# Mutating a minibinder against a peptidase M16 domain protein

The target is a peptidase M16 C-terminal domain-containing protein from Bacteroidota.

Target sequence: MATFEELGDKHGPWLKGLTSFKIGKTGQTLKDRFDQEYAEQYKSILTVGTAPDKTTIDGFEKYMIKRFGNLPNCDNEQVGGGEMATSSQYRVYVVYNK

Starting binder: MPTDREVYEILAFVRDPDRLPGLSDEQKAALRSFYERHAPSFSGSLDAKTDAVYELQGELEASGSPDNERAYEAILAAARAA

Predicted complex (target, then binder):
Amino acid sequence: MATFEELGDKHGPWLKGLTSFKIGKTGQTLKDRFDQEYAEQYKSILTVGTAPDKTTIDGFEKYMIKRFGNLPNCDNEQVGGGEMATSSQYRVYVVYNK
Amino acid sequence: MPTDREVYEILAFVRDPDRLPGLSDEQKAALRSFYERHAPSFSGSLDAKTDAVYELQGELEASGSPDNERAYEAILAAARAA
């Protein structure tokens, strides 16, 4: 996985231009995670980083929320959290409205 | 969000972007690159295909190229019309 800073730099300009977004993490497929919680509030979801271990993905979610969480269009209220289903691959995603 | 039928149609257009009138060579190259990187998902389950469509939309919208950002809307419109 590219560094947290590189991934943040890659996605930052795009995030700033969205109507609204929220950063999260999951061990599920994007479809399952999106349908479970977000389909009523957001139109889209994108993976912004993947790793086989929870620790790296927990760290990346925390990094992204700390870096972008103060943007006026970011819907995150806390640094991070929530449980992930055990999986062979974990993802940090952005749910968003363009 | 695309319907299950639209997911199939979107991926079919990505695999054969010459079927999409009005796309630039840059847009078509982006779609061919996406197919090459995500080919296993194109032959996977409906869930894998749907994830690929979400990734496609996000990569095109996040690309920093206005032409690529508009490409997803064109693909979705073609899929809905098919």

All structures and binding outcomes here are computed predictions, not measurements.

## Trial 1

What do E55K and E59D do in the binder's helix 3?

Prediction: The variant falls far below the starting design in silico. Binder E55 lies against target L30 and hydrogen-bonds to T47, while binder E59 only grazes target L46. The variant has no reliable pose. Charge reversal at 55 is the likelier cause, but neither mutation is tested alone.

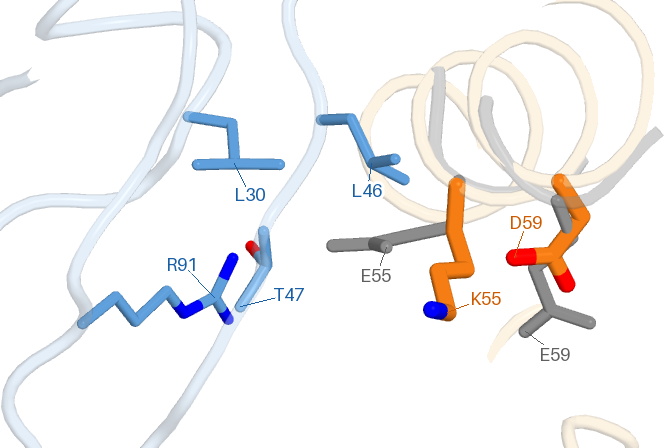
E55K and E59D overlaid on the parent's pose, with old side chains gray, new ones orange and target L30, L46, T47 and R91 blue. Each close-up shows one of several predicted models, with close polar atoms joined by dashes; the description keeps to bonds found in a majority of the models.

## Trial 2

How does helix 3 respond to Y54S with E61L?

Prediction: The modelled interface deteriorates sharply. Binder Y54 rests on target L30, K31 and I45, and binder E61 makes polar bonds to target Y96 and K98. Serine lacks the ring and leucine the charge, so either could explain why the variant cannot be placed with confidence.

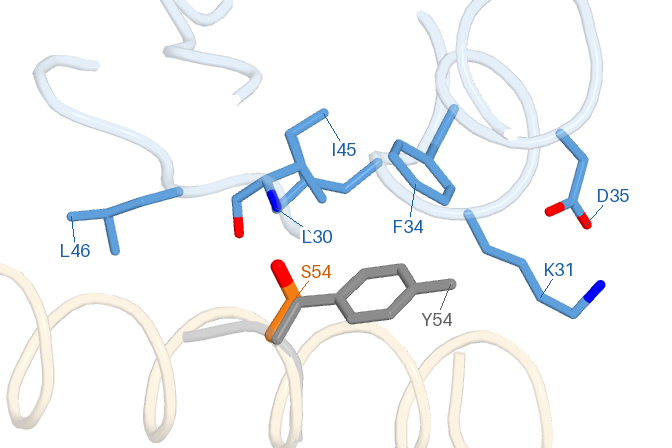
Y54S overlaid on the parent's pose, near target L30, K31, F34 and I45.

## Trial 3

What happens with M1F at the binder's N-terminus and A62G in helix 3?

Prediction: The pair outperforms the parent in silico and becomes the new parent. Binder F1 keeps methionine's contact with target F34 and adds I45. Where binder A62 touched target W14, glycine forms a backbone hydrogen bond to target H11. The pose shifts: binder Y54 gains a backbone bond to target T47, and binder D47 escapes the like charge of target D32, though some packing against target L30 and K31 is lost. Neither mutation can take sole credit.

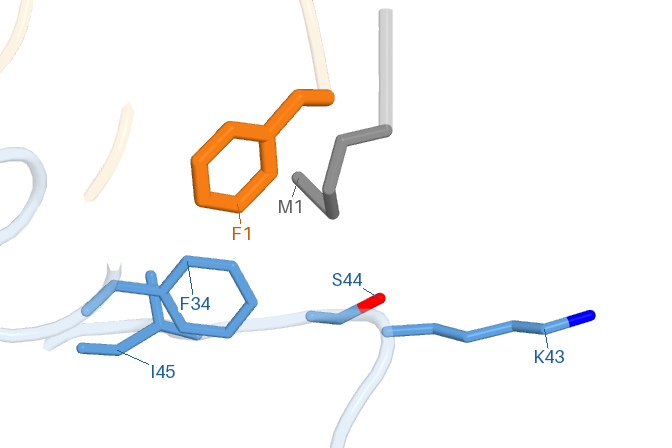
M1F beside target F34, K43, S44 and I45.

## Trial 4

What is the effect of E69F in helix 4?

Prediction: It is far inferior by the score. Binder E69 only brushes target W14, yet phenylalanine leaves the binding mode uncertain. The contacts do not explain this.

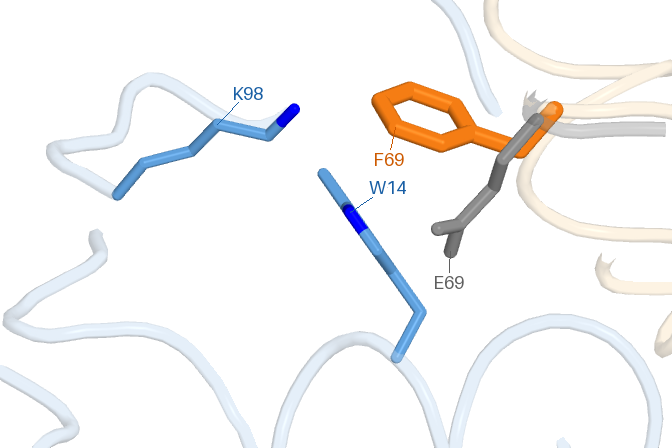
E69F overlaid on the parent's pose, near target W14 and K98.

## Trial 5

How does E73F, a turn further along helix 4, fare?

Prediction: The modelled interaction is about unchanged, and the parent stays. Either side chain makes only glancing contact with target K98, while contacts elsewhere are both gained and lost. Position 73 seems peripheral in this parent.

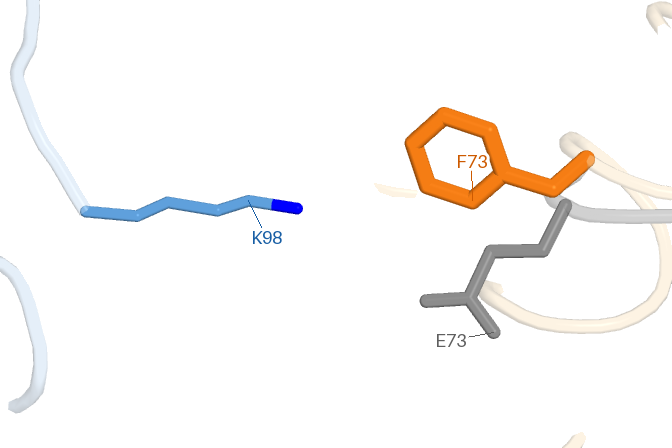
E73F beside target K98.

## Trial 6

What does F1W do in the N-terminal loop?

Prediction: The variant is predicted to bind more weakly. Binder F1 touches target F34 and I45, whereas tryptophan keeps only I45. The larger ring may fit this hydrophobic patch less well.

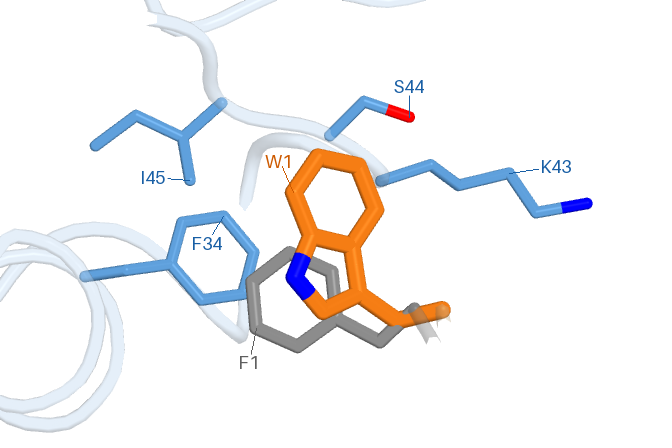
F1W beside target F34, K43, S44 and I45.

## Trial 7

What happens when E61L is made alone?

Prediction: The modelled interaction gets weaker. Leucine touches target L46 and makes a backbone hydrogen bond to W14, but gives up glutamate's hydrogen bond to target Y96 and salt bridge with K98. Binder Y54 also trades its contacts with target I45 and T47 for a bond to the K31 backbone. The new contacts apparently do not cover the losses.

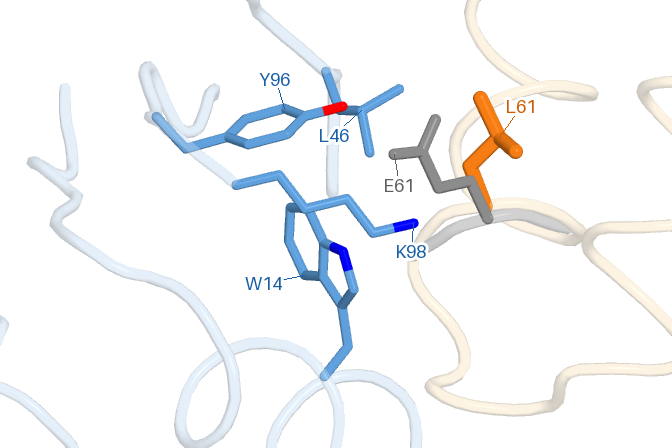
E61L among target W14, L46, Y96 and K98.

## Trial 8

How does S63E, in the loop after helix 3, compare with the parent?

Prediction: It underperforms by a wide margin in silico. Binder S63 sits at the fringe of target K10 and H11. An acid might seem suited to those neighbours, but no dependable complex emerges, and the contacts offer no clear reason.

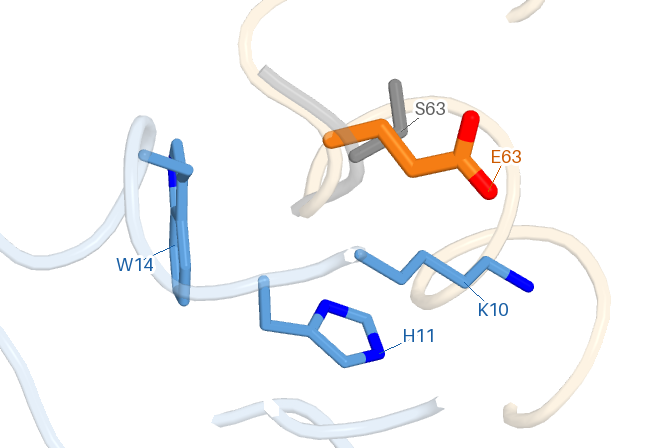
S63E near target K10, H11 and W14.

## Trial 9

What comes of combining F1Y with E61Q?

Prediction: The pair is inferior by the score. Binder Y1 retains target F34 but loses I45. Binder Q61 keeps the hydrogen bond to target Y96 and adds a backbone bond to W14, but a neutral amide cannot form the salt bridge with K98. Either loss may contribute.

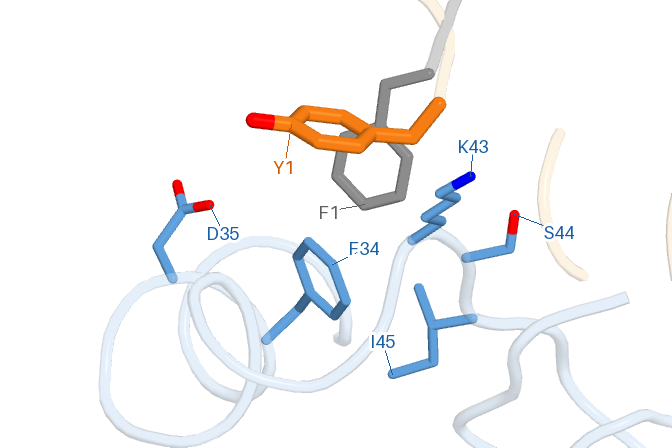
F1Y beside target F34, D35, K43, S44 and I45.

## Trial 10

What do Y54W and Q57V do in helix 3?

Prediction: The modelled interaction gets much weaker. In the parent, binder Y54 lies on target L30 and I45, while binder Q57 touches target L46 and hydrogen-bonds to Y96. The variant's placement is unreliable. Tryptophan may be too bulky, and valine both lacks the polar group and suits helices less well.

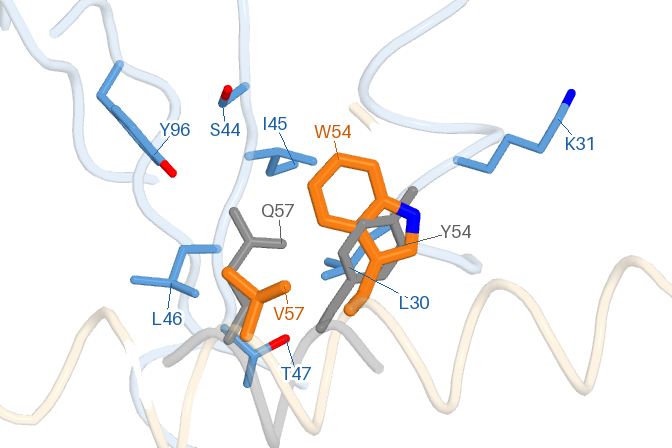
Y54W and Q57V facing target L30, I45, L46, T47 and Y96.

## Trial 11

What follows from G58E in helix 3 with S63W in the next loop?

Prediction: The variant underperforms the parent in silico. Binder G58 and S63 both skim target K10 and H11, with the glycine also near target L46 and T47. The variant docks differently: binder E58 bonds to target S44, Y96 and K98, and binder W63 rests on target F34, K43 and S44. The larger side chains may not fit the old pose, and their new contacts do not add up to a better design.

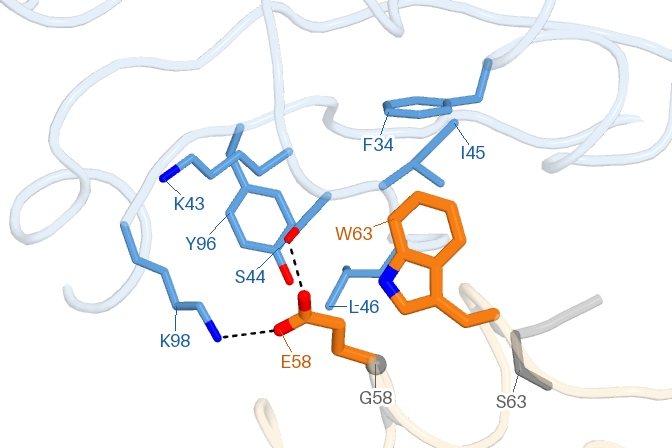
G58E and S63W, with the parent overlaid on the new pose, near target F34, K43, S44, Y96 and K98.

## Trial 12

How does helix 3 take Y54K with E59R?

Prediction: The modelled interface deteriorates severely. Lysine removes the ring that covers target L30 and I45, while arginine puts a positive charge near target K10, which binder E59 only grazes. Lost packing, repulsion or both could be why no convincing pose is found.

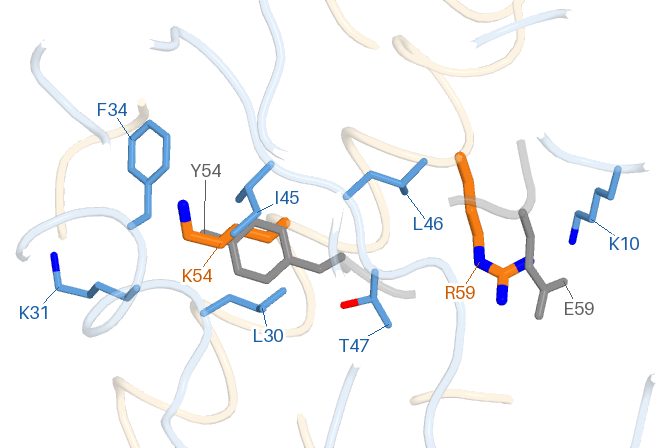
Y54K and E59R near target K10, L30, I45 and T47.

## Trial 13

What is the effect of D51Q in helix 3?

Prediction: The variant is predicted to bind far more weakly. Binder D51 sits against target R91 in a salt bridge, and with glutamine the complex cannot be modelled confidently. This suggests that the negative charge matters.

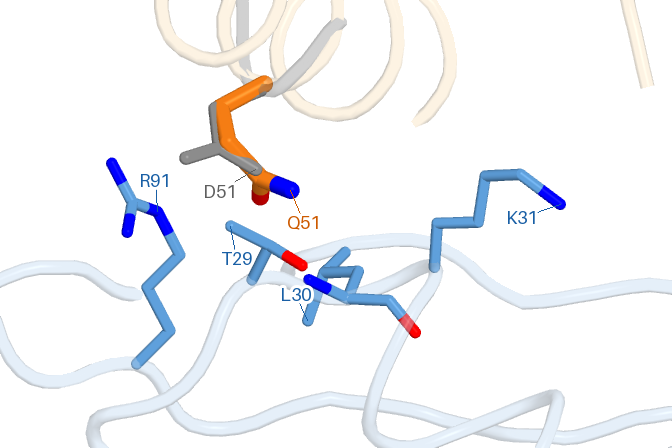
D51Q beside target T29, L30, K31 and R91.

## Trial 14

How does E61F fare in helix 3?

Prediction: By the score, it is greatly inferior. Phenylalanine cannot reproduce the bonds from binder E61 to target Y96 and K98, and the pose becomes uncertain. As with leucine and glutamine, losing the acid probably hurts, and the ring may add crowding.

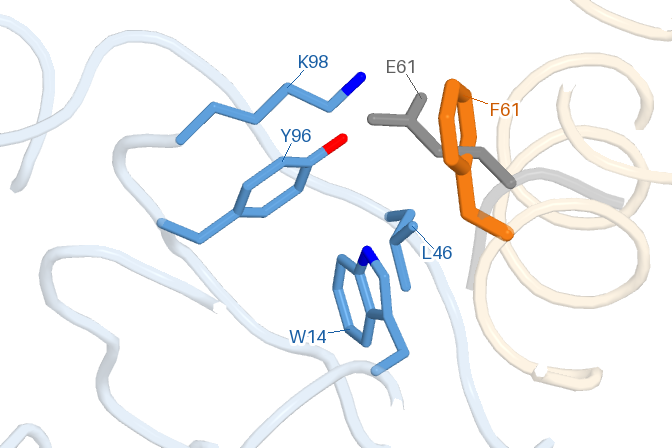
E61F overlaid on the parent's pose, among target W14, L46, Y96 and K98.

## Trial 15

What is the effect of D51E in helix 3?

Prediction: The modelled interface improves, and this variant becomes the parent. Binder E51 preserves the salt bridge with target R91, touches target T29 and L30, and hydrogen-bonds to the backbone of L30 and K31. Binder D47 loses its contact with target T29. Glutamine has similar reach but fares far worse, so the gain probably needs length and charge together.

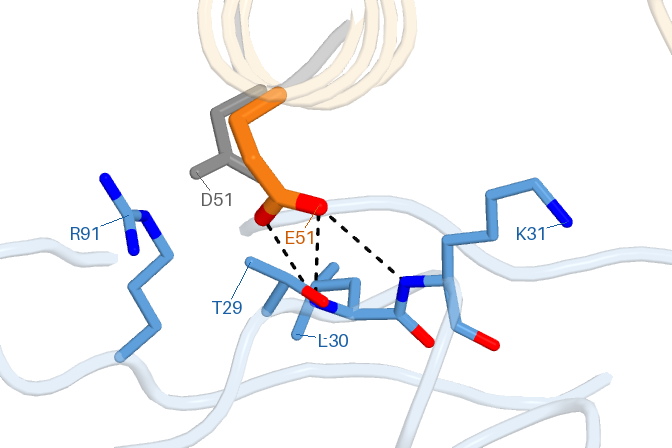
D51E beside target T29, L30, K31 and R91.

## Trial 16

What does G62S do at the end of helix 3?

Prediction: Predicted binding becomes much weaker. The backbone of binder G62 hydrogen-bonds to target H11, whereas serine yields no trustworthy pose. That close approach may depend on glycine's small size or backbone freedom.

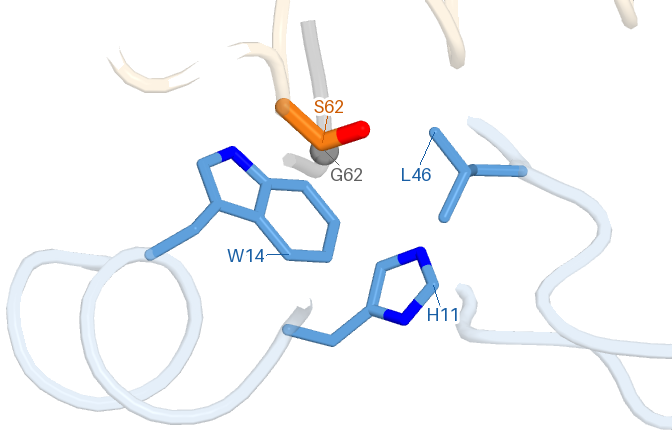
G62S near target H11, W14 and L46.

## Trial 17

What happens with F1M, which restores the starting residue?

Prediction: The variant is predicted to bind far more tightly and replaces the parent. Binder M1 keeps target F34 and I45, adds S44, and forms a backbone-to-backbone hydrogen bond with K43. Binder Q57 also gains a bond to the backbone of target I45. Flexible methionine may let the terminus settle against this strand. In the starting design it touches only target F34, so its benefit seems to depend on the rest of the binder.

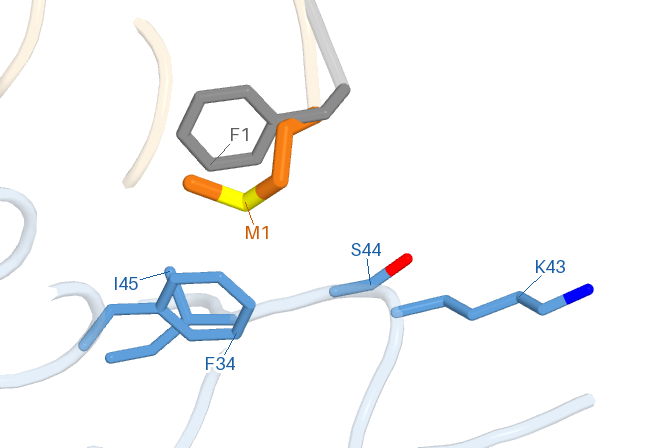
F1M beside target F34, K43, S44 and I45.

## Which design is best overall?

The trial 17 design, carrying D51E and A62G, is far superior to the start by the score, and its interface is modelled with confidence.

Final binder: MPTDREVYEILAFVRDPDRLPGLSDEQKAALRSFYERHAPSFSGSLDAKTEAVYELQGELEGSGSPDNERAYEAILAAARAA

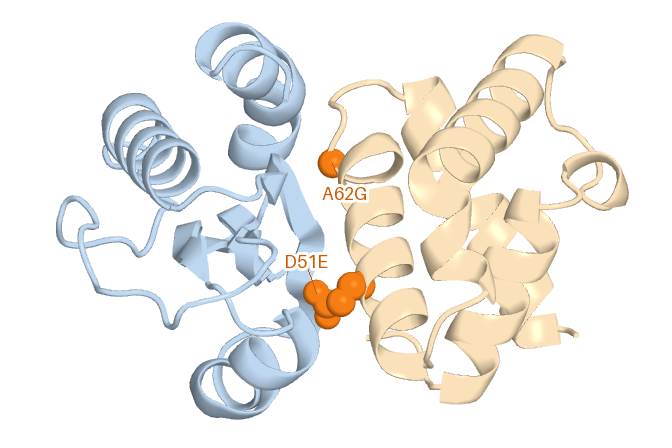
The final complex, with the target pale blue, the binder pale orange and the changes from the start, D51E and A62G, as orange spheres.

## What does this target want from a binder?

The predictions favor an interface carried by helix 3, with a glutamate at each end of its contact face. Binder E51 pairs with target R91 and reaches the backbone of L30 and K31, while binder E61 engages target Y96 and K98. Between them, binder Y54 covers target L30, K31 and I45, binder E55 bonds to target T50 and R91, and binder Q57 bonds to target I45 and Y96. These middle positions are only mutated in pairs, so their individual needs are less certain.

The models also prefer glycine at binder position 62, close to target H11. With that and binder E51 in place, they favor methionine at position 1, against target F34 and the K43 to I45 strand.

They disfavor neutral replacements at binder positions 51 and 61, tryptophan at 1, serine at 62, glutamate at 63 and phenylalanine at 69. More tentatively, they argue against replacing binder Y54 or adding positive charge to helix 3.